The target is a DUF4399 domain-containing protein from Betaproteobacteria.

Target sequence: MNRTGKGIYGMLLAALCALPLGSYAAGGASIEILSPKEGEIWTAGAHVVKYQVHPSPNGNHLHVYVDQQDEPIISHQMSHCPCSEQLPDLGPGTHRVTIKEATASHSLTGVESSVSFTVK

Starting nanobody, numbered sequentially rather than by an antibody scheme: QLQLVESGGGLVQAGGSLRLSCTASGSTFEMGWFRQGPGKEREFVASIFVRSGWTYYADSVKGRFTISRDNAKNTLYLQMNSLKSEDTAVYYCAAQTSPEFSPGSWHWGKGTRVTVSS

Every structure and outcome here comes from computed predictions, and none from measurement.

The first variant makes the replacement F101Y in the binder, and is predicted to associate with the target about as readily as the starting design. Tyrosine keeps the backbone hydrogen bond with target L108 and still rests against H63 and L108, though it loses phenylalanine's contacts with target P72 and H106. The extra hydroxyl seems tolerated without adding anything. The starting design remains the template, the best design so far, on which each variant is built.

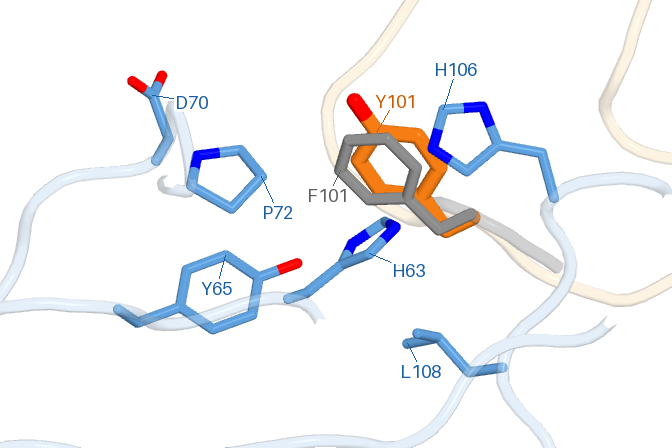
F101Y, with the old side chain in gray, the new one in orange, and target H63, Y65, D70, P72, H106 and L108 in blue. Each close-up shows one of several predicted models, with close polar atoms joined by dashes; the text follows the consensus of the predictions, so the two can differ.

The binder with F29N is a far weaker predicted hit than the template. Binder F29 lies against target D70 and E71, and with asparagine the nanobody has no reliable placement. Even acidic residues offer carbon atoms for a ring to cover, and a small amide probably covers them poorly.

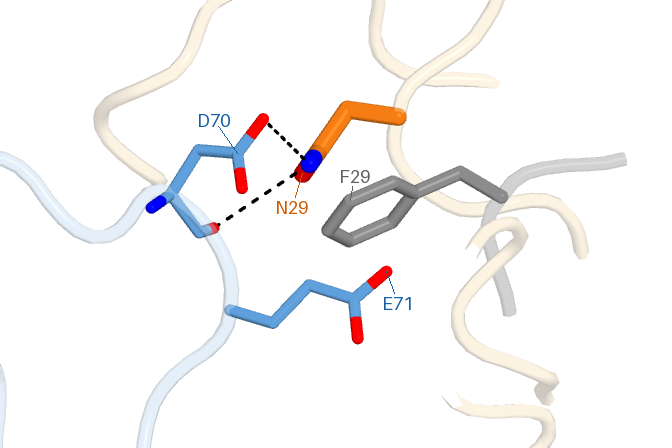
F29N beside target D70 and E71.

With W54S and P103E together, predicted affinity goes up. Binder W54 only grazes target E71, and serine there makes no lasting contact. At binder position 103, proline's packing against target S107 gives way to a hydrogen bond, a natural pairing for glutamate and serine. This variant alone cannot divide the credit, and both replacements enter the template.

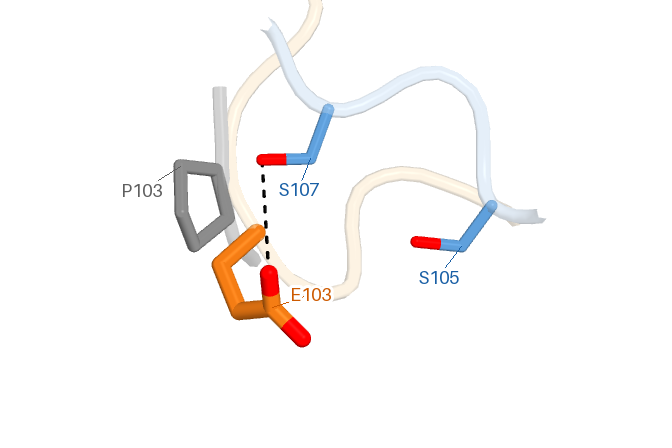
P103E beside target S105 and S107.

If P99Y is made, the template is expected to remain by far the better binder. Proline touches target D70, while tyrosine reaches both D70 and E71, and binder F34 gains a contact with target S105. However, binder F29 loses its hold on that same acidic pair, and binder E103 loses its hydrogen bond to target S107. The larger ring may be crowding F29 out, so an added contact can come at a neighbour's expense.

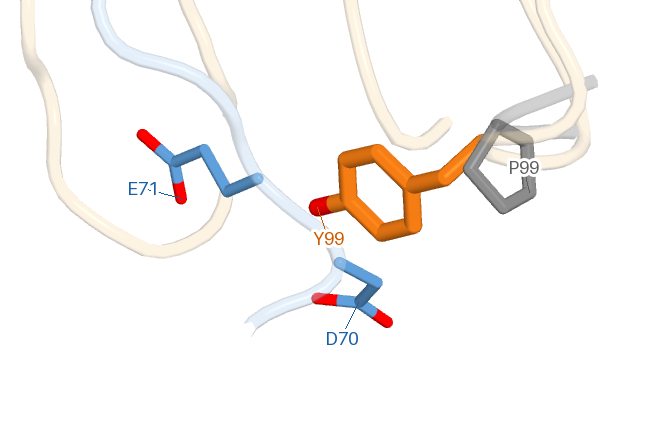
P99Y beside target D70 and E71.

The E103T variant is predicted to associate far less readily than the template. Glutamate's hydrogen bond to target S107 gives way to a complex too uncertain to interpret. Threonine can also form hydrogen bonds, but its short, branched side chain may suit this binder loop poorly.

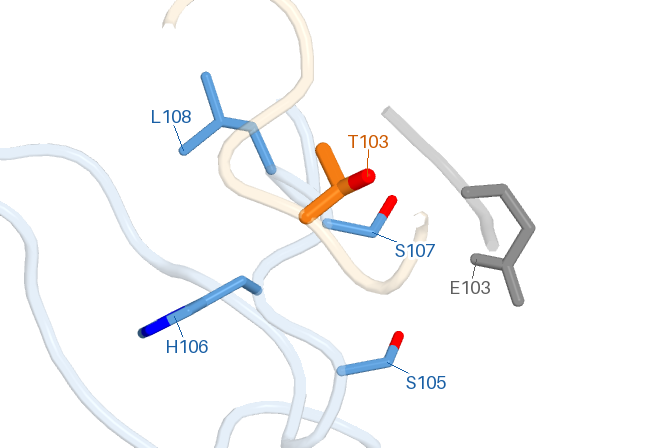
E103T laid onto the template's pose, near target S105, H106, S107 and L108.

F29Y gives a much weaker predicted hit than the template. Phenylalanine covers target D70 and E71, whereas the tyrosine variant finds no convincing binding position. The only difference is a hydroxyl, which suggests that this spot has little tolerance for extra length or polarity.

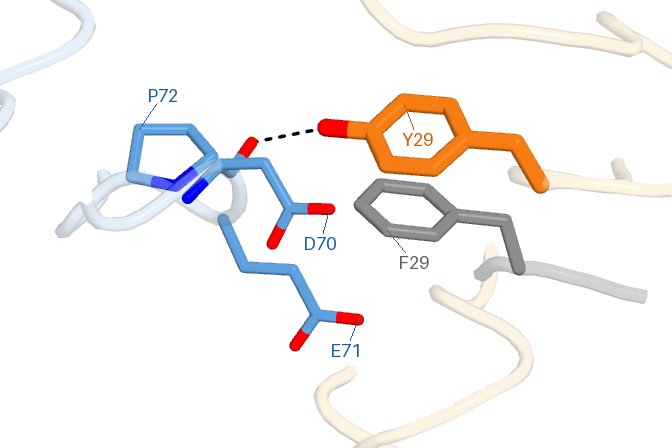
F29Y near target D70, E71 and P72.

Predicted affinity for the E30Q variant drops sharply. Binder E30 forms a hydrogen bond to target H106, and with glutamine no dependable arrangement emerges. Glutamine is similar in size and could in principle bond to histidine too, so the contacts do not explain so large a loss.

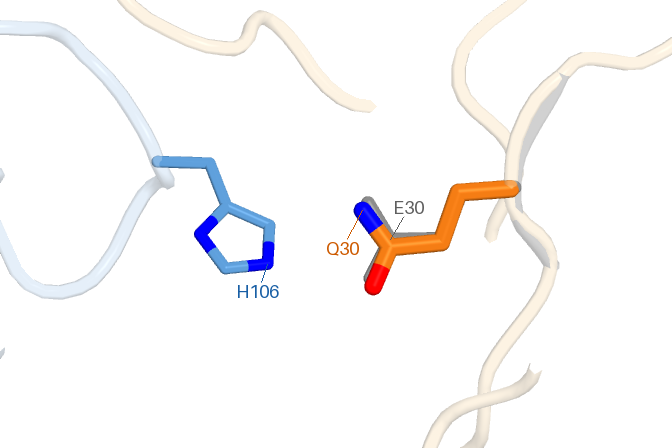
E30Q laid onto the template's pose, beside target H106.

With S102L in place, the variant is expected roughly to match the template. Serine and leucine alike only brush target S107, which may be why a change in both size and polarity matters so little. The template keeps serine.

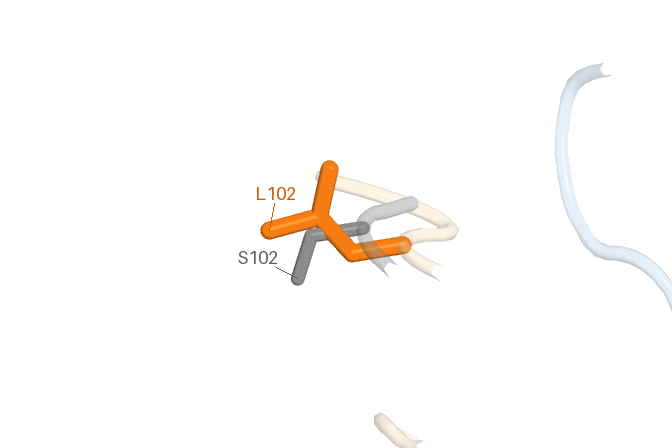
S102L, with the template laid onto the new pose and no target residue near enough to draw.

The F101E variant is modelled as associating less readily than the template. Phenylalanine sits among target H63, P72, H106 and L108 and shares a backbone hydrogen bond with L108, whereas glutamate holds no stable contact. Binder E103 also loses its hydrogen bond to target S107. New packing of binder F34 against target S105 and a backbone hydrogen bond from binder G104 to target S107 do not compensate. A carboxylate is costly to bury, and this patch of rings and hydrocarbon appears to prefer an aromatic partner.

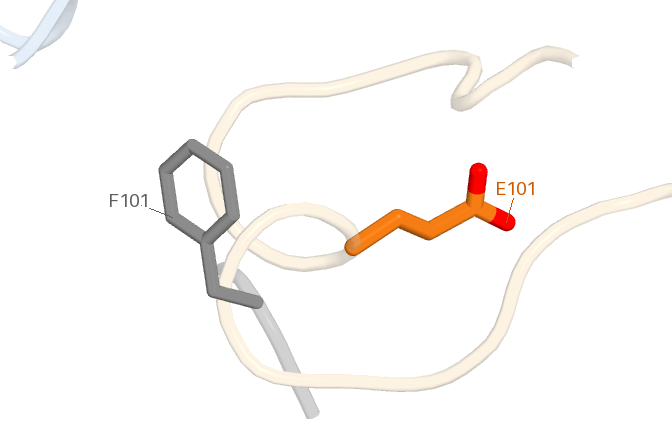
F101E, with the template laid onto the new pose and no target residue near enough to draw.

The binder with F49H is computed to be a far weaker hit than the template. Binder F49 rests on target E71 and P72, and the histidine variant cannot be placed with confidence. Proline stacks well against a phenyl ring, and the smaller, more polar imidazole is probably a poor substitute.

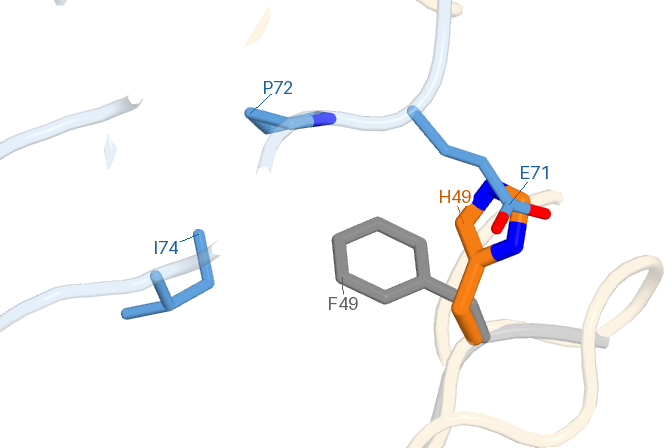
F49H laid onto the template's pose, near target E71, P72 and I74.

For E103H, predicted affinity falls steeply. Where glutamate bonds to target S107, histidine leaves the binding arrangement unresolved. As with threonine, the ability to form hydrogen bonds is apparently not enough at this position.

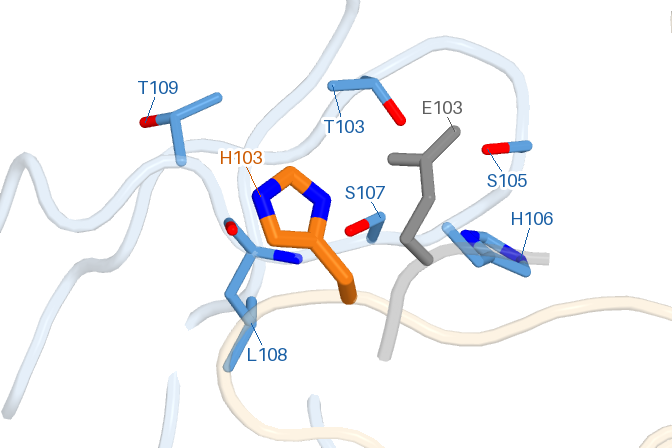
E103H laid onto the template's pose, near target T103, S105, H106, S107, L108 and T109.

If E103P restores the original proline, the variant is expected to bind about as well as the template. Packing against target S107 replaces the hydrogen bond, and binder W106 loses its bond to the backbone of target S105. This variant differs from the start only by W54S, which points to that replacement as the main source of the earlier gain. Proline may suit the shape of the loop, though the contacts do not show why it is tolerated when threonine and histidine are not. The template keeps E103.

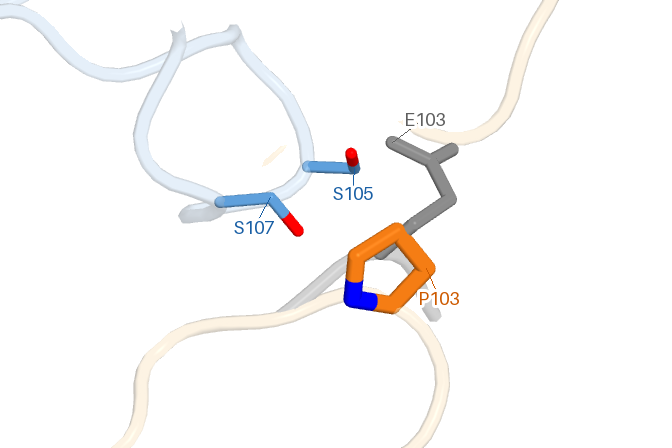
E103P beside target S105 and S107.

The F29H variant is predicted to associate much less readily than the template. Phenylalanine's packing against target D70 and E71 is replaced by no well-defined complex. Histidine might look a natural partner for two acids, but together with asparagine and tyrosine it suggests that a nonpolar ring matters more here.

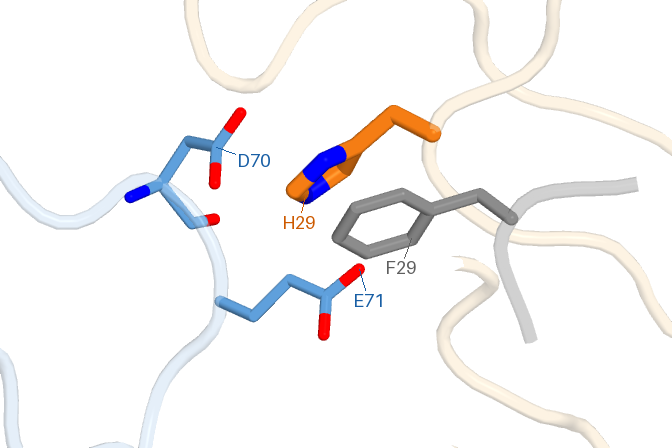
F29H beside target D70 and E71.

S52D yields a far weaker predicted hit than the template. Binder S52 forms a hydrogen bond to target E71, and the aspartate variant has no trustworthy placement. A likely reason is that a hydroxyl donor has become a negative charge facing another negative charge.

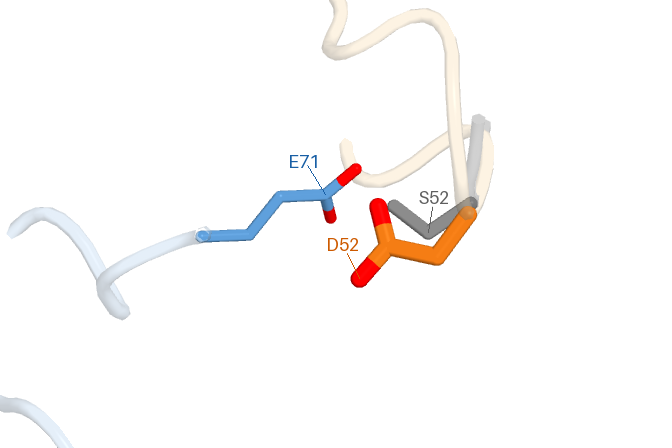
S52D laid onto the template's pose, beside target E71.

When F29N is made on the present template, predicted affinity again drops sharply. Without the ring against target D70 and E71, the nanobody's position is uncertain. W54S and P103E do not appear to have eased the dependence on binder F29.

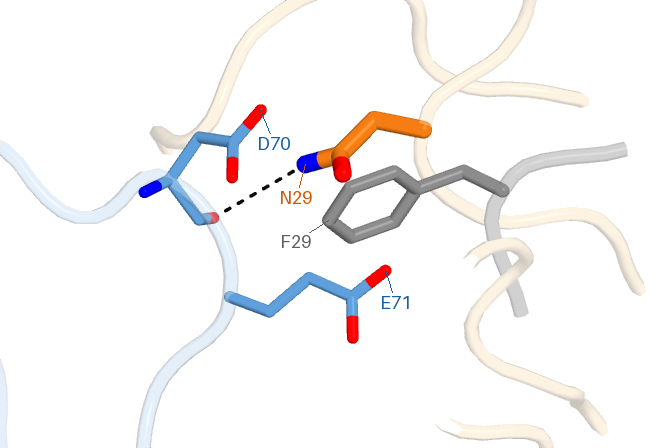
F29N with target D70 and E71.

If Y56L is made, the variant is expected to outperform the template. Tyrosine lies against target I74, while leucine meets target H61 and H106 instead, and binder F44 comes to rest on target S105 and H106. Hydrogen bonds are lost from binder E103 to target S107 and from binder W106 to the backbone of target S105. Packing around the histidines seems to outweigh those losses, and Y56L joins the template.

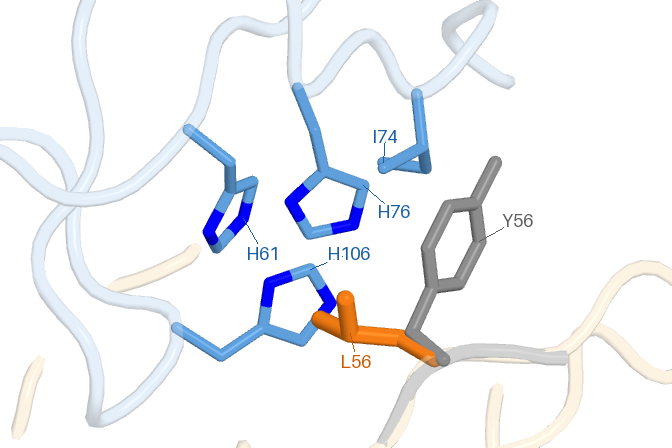
Y56L, with the earlier binder laid onto the new pose, near target H61, I74, H76 and H106.

The variant combining L56Y and F101G is predicted to associate far less readily than the template. Tyrosine leaves target H61 and H106 and returns to I74. Glycine only skims target L108, giving up phenylalanine's packing and backbone hydrogen bond. The nanobody shifts: binder F34 meets target S105, binder F44 pairs backbones with target A104, and binder E103 loses a backbone hydrogen bond to target S107. Undoing Y56L presumably costs something and removing the ring probably adds to it, but the two change together here. Neither is kept.

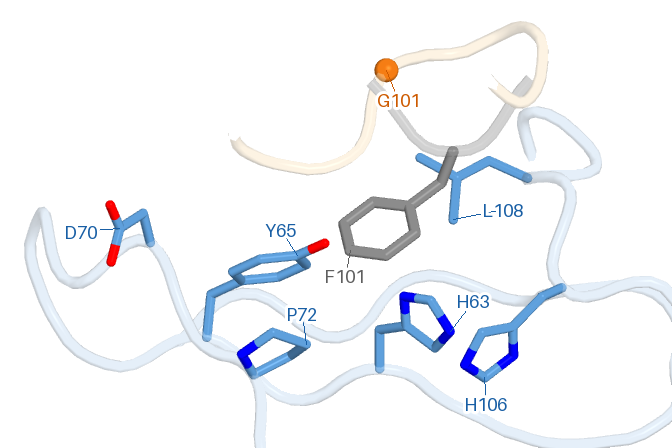
F101G among target H63, Y65, D70, P72, H106 and L108.

The binder with E30L is a stronger predicted hit than the template. Leucine lies against target H106 where glutamate formed a hydrogen bond, and binder S47 now bonds to that histidine. Binder F34 gains contact with target S105, binder F44 trades target H106 for A104, and binder W106 leaves target H106. Since glutamine fared so poorly, removing the charge cannot alone explain the gain. More plausibly, leucine covers the histidine ring while serine satisfies its polar edge. E30L is carried forward.

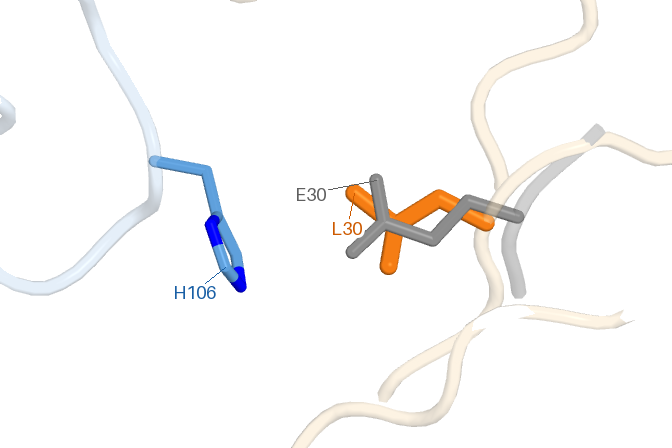
E30L beside target H106.

The best design overall carries E30L, W54S, Y56L and P103E. It is predicted to bind far better than the start, and its interface is modelled with confidence.

Final sequence: QLQLVESGGGLVQAGGSLRLSCTASGSTFLMGWFRQGPGKEREFVASIFVRSGSTLYADSVKGRFTISRDNAKNTLYLQMNSLKSEDTAVYYCAAQTSPEFSEGSWHWGKGTRVTVSS

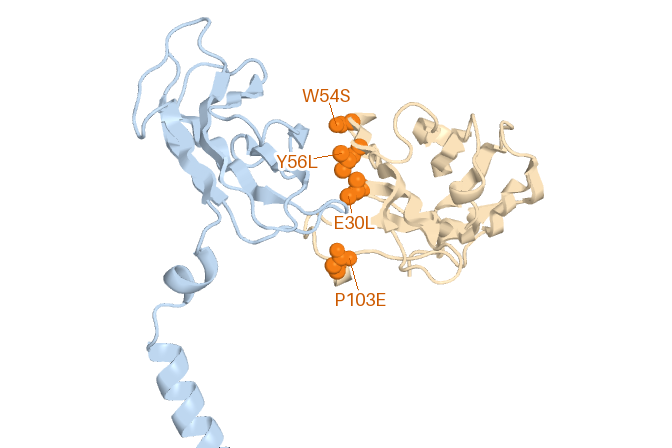
The whole final complex, with the target in pale blue, the binder in pale orange, and side chains that differ from the start as orange spheres.

Against this target, the predictions favor an interface carried by aromatic rings. Binder F101 sits among target H63, Y65, P72, H106 and L108 and pairs its backbone with L108, with tyrosine an acceptable alternative. Binder F29 covers target D70 and E71, and binder F49 covers target E71, P72, I74 and H106. Both positions prefer phenylalanine to every alternative tried.

Around target H106, the predictions favor leucine at binder positions 30 and 56, accompanied by a hydrogen bond from binder S47. Binder position 52 suits a small hydrogen-bond donor facing target E71. Binder position 103 accepts glutamate or proline beside target S107, position 102 takes serine or leucine, and position 54 appears better with serine than tryptophan.

The binder replacements to avoid, on these predictions, are more polar side chains at 29 or 49, glutamine at 30, aspartate at 52, a bulky tyrosine at 99, loss of the ring at 101, and threonine or histidine at 103.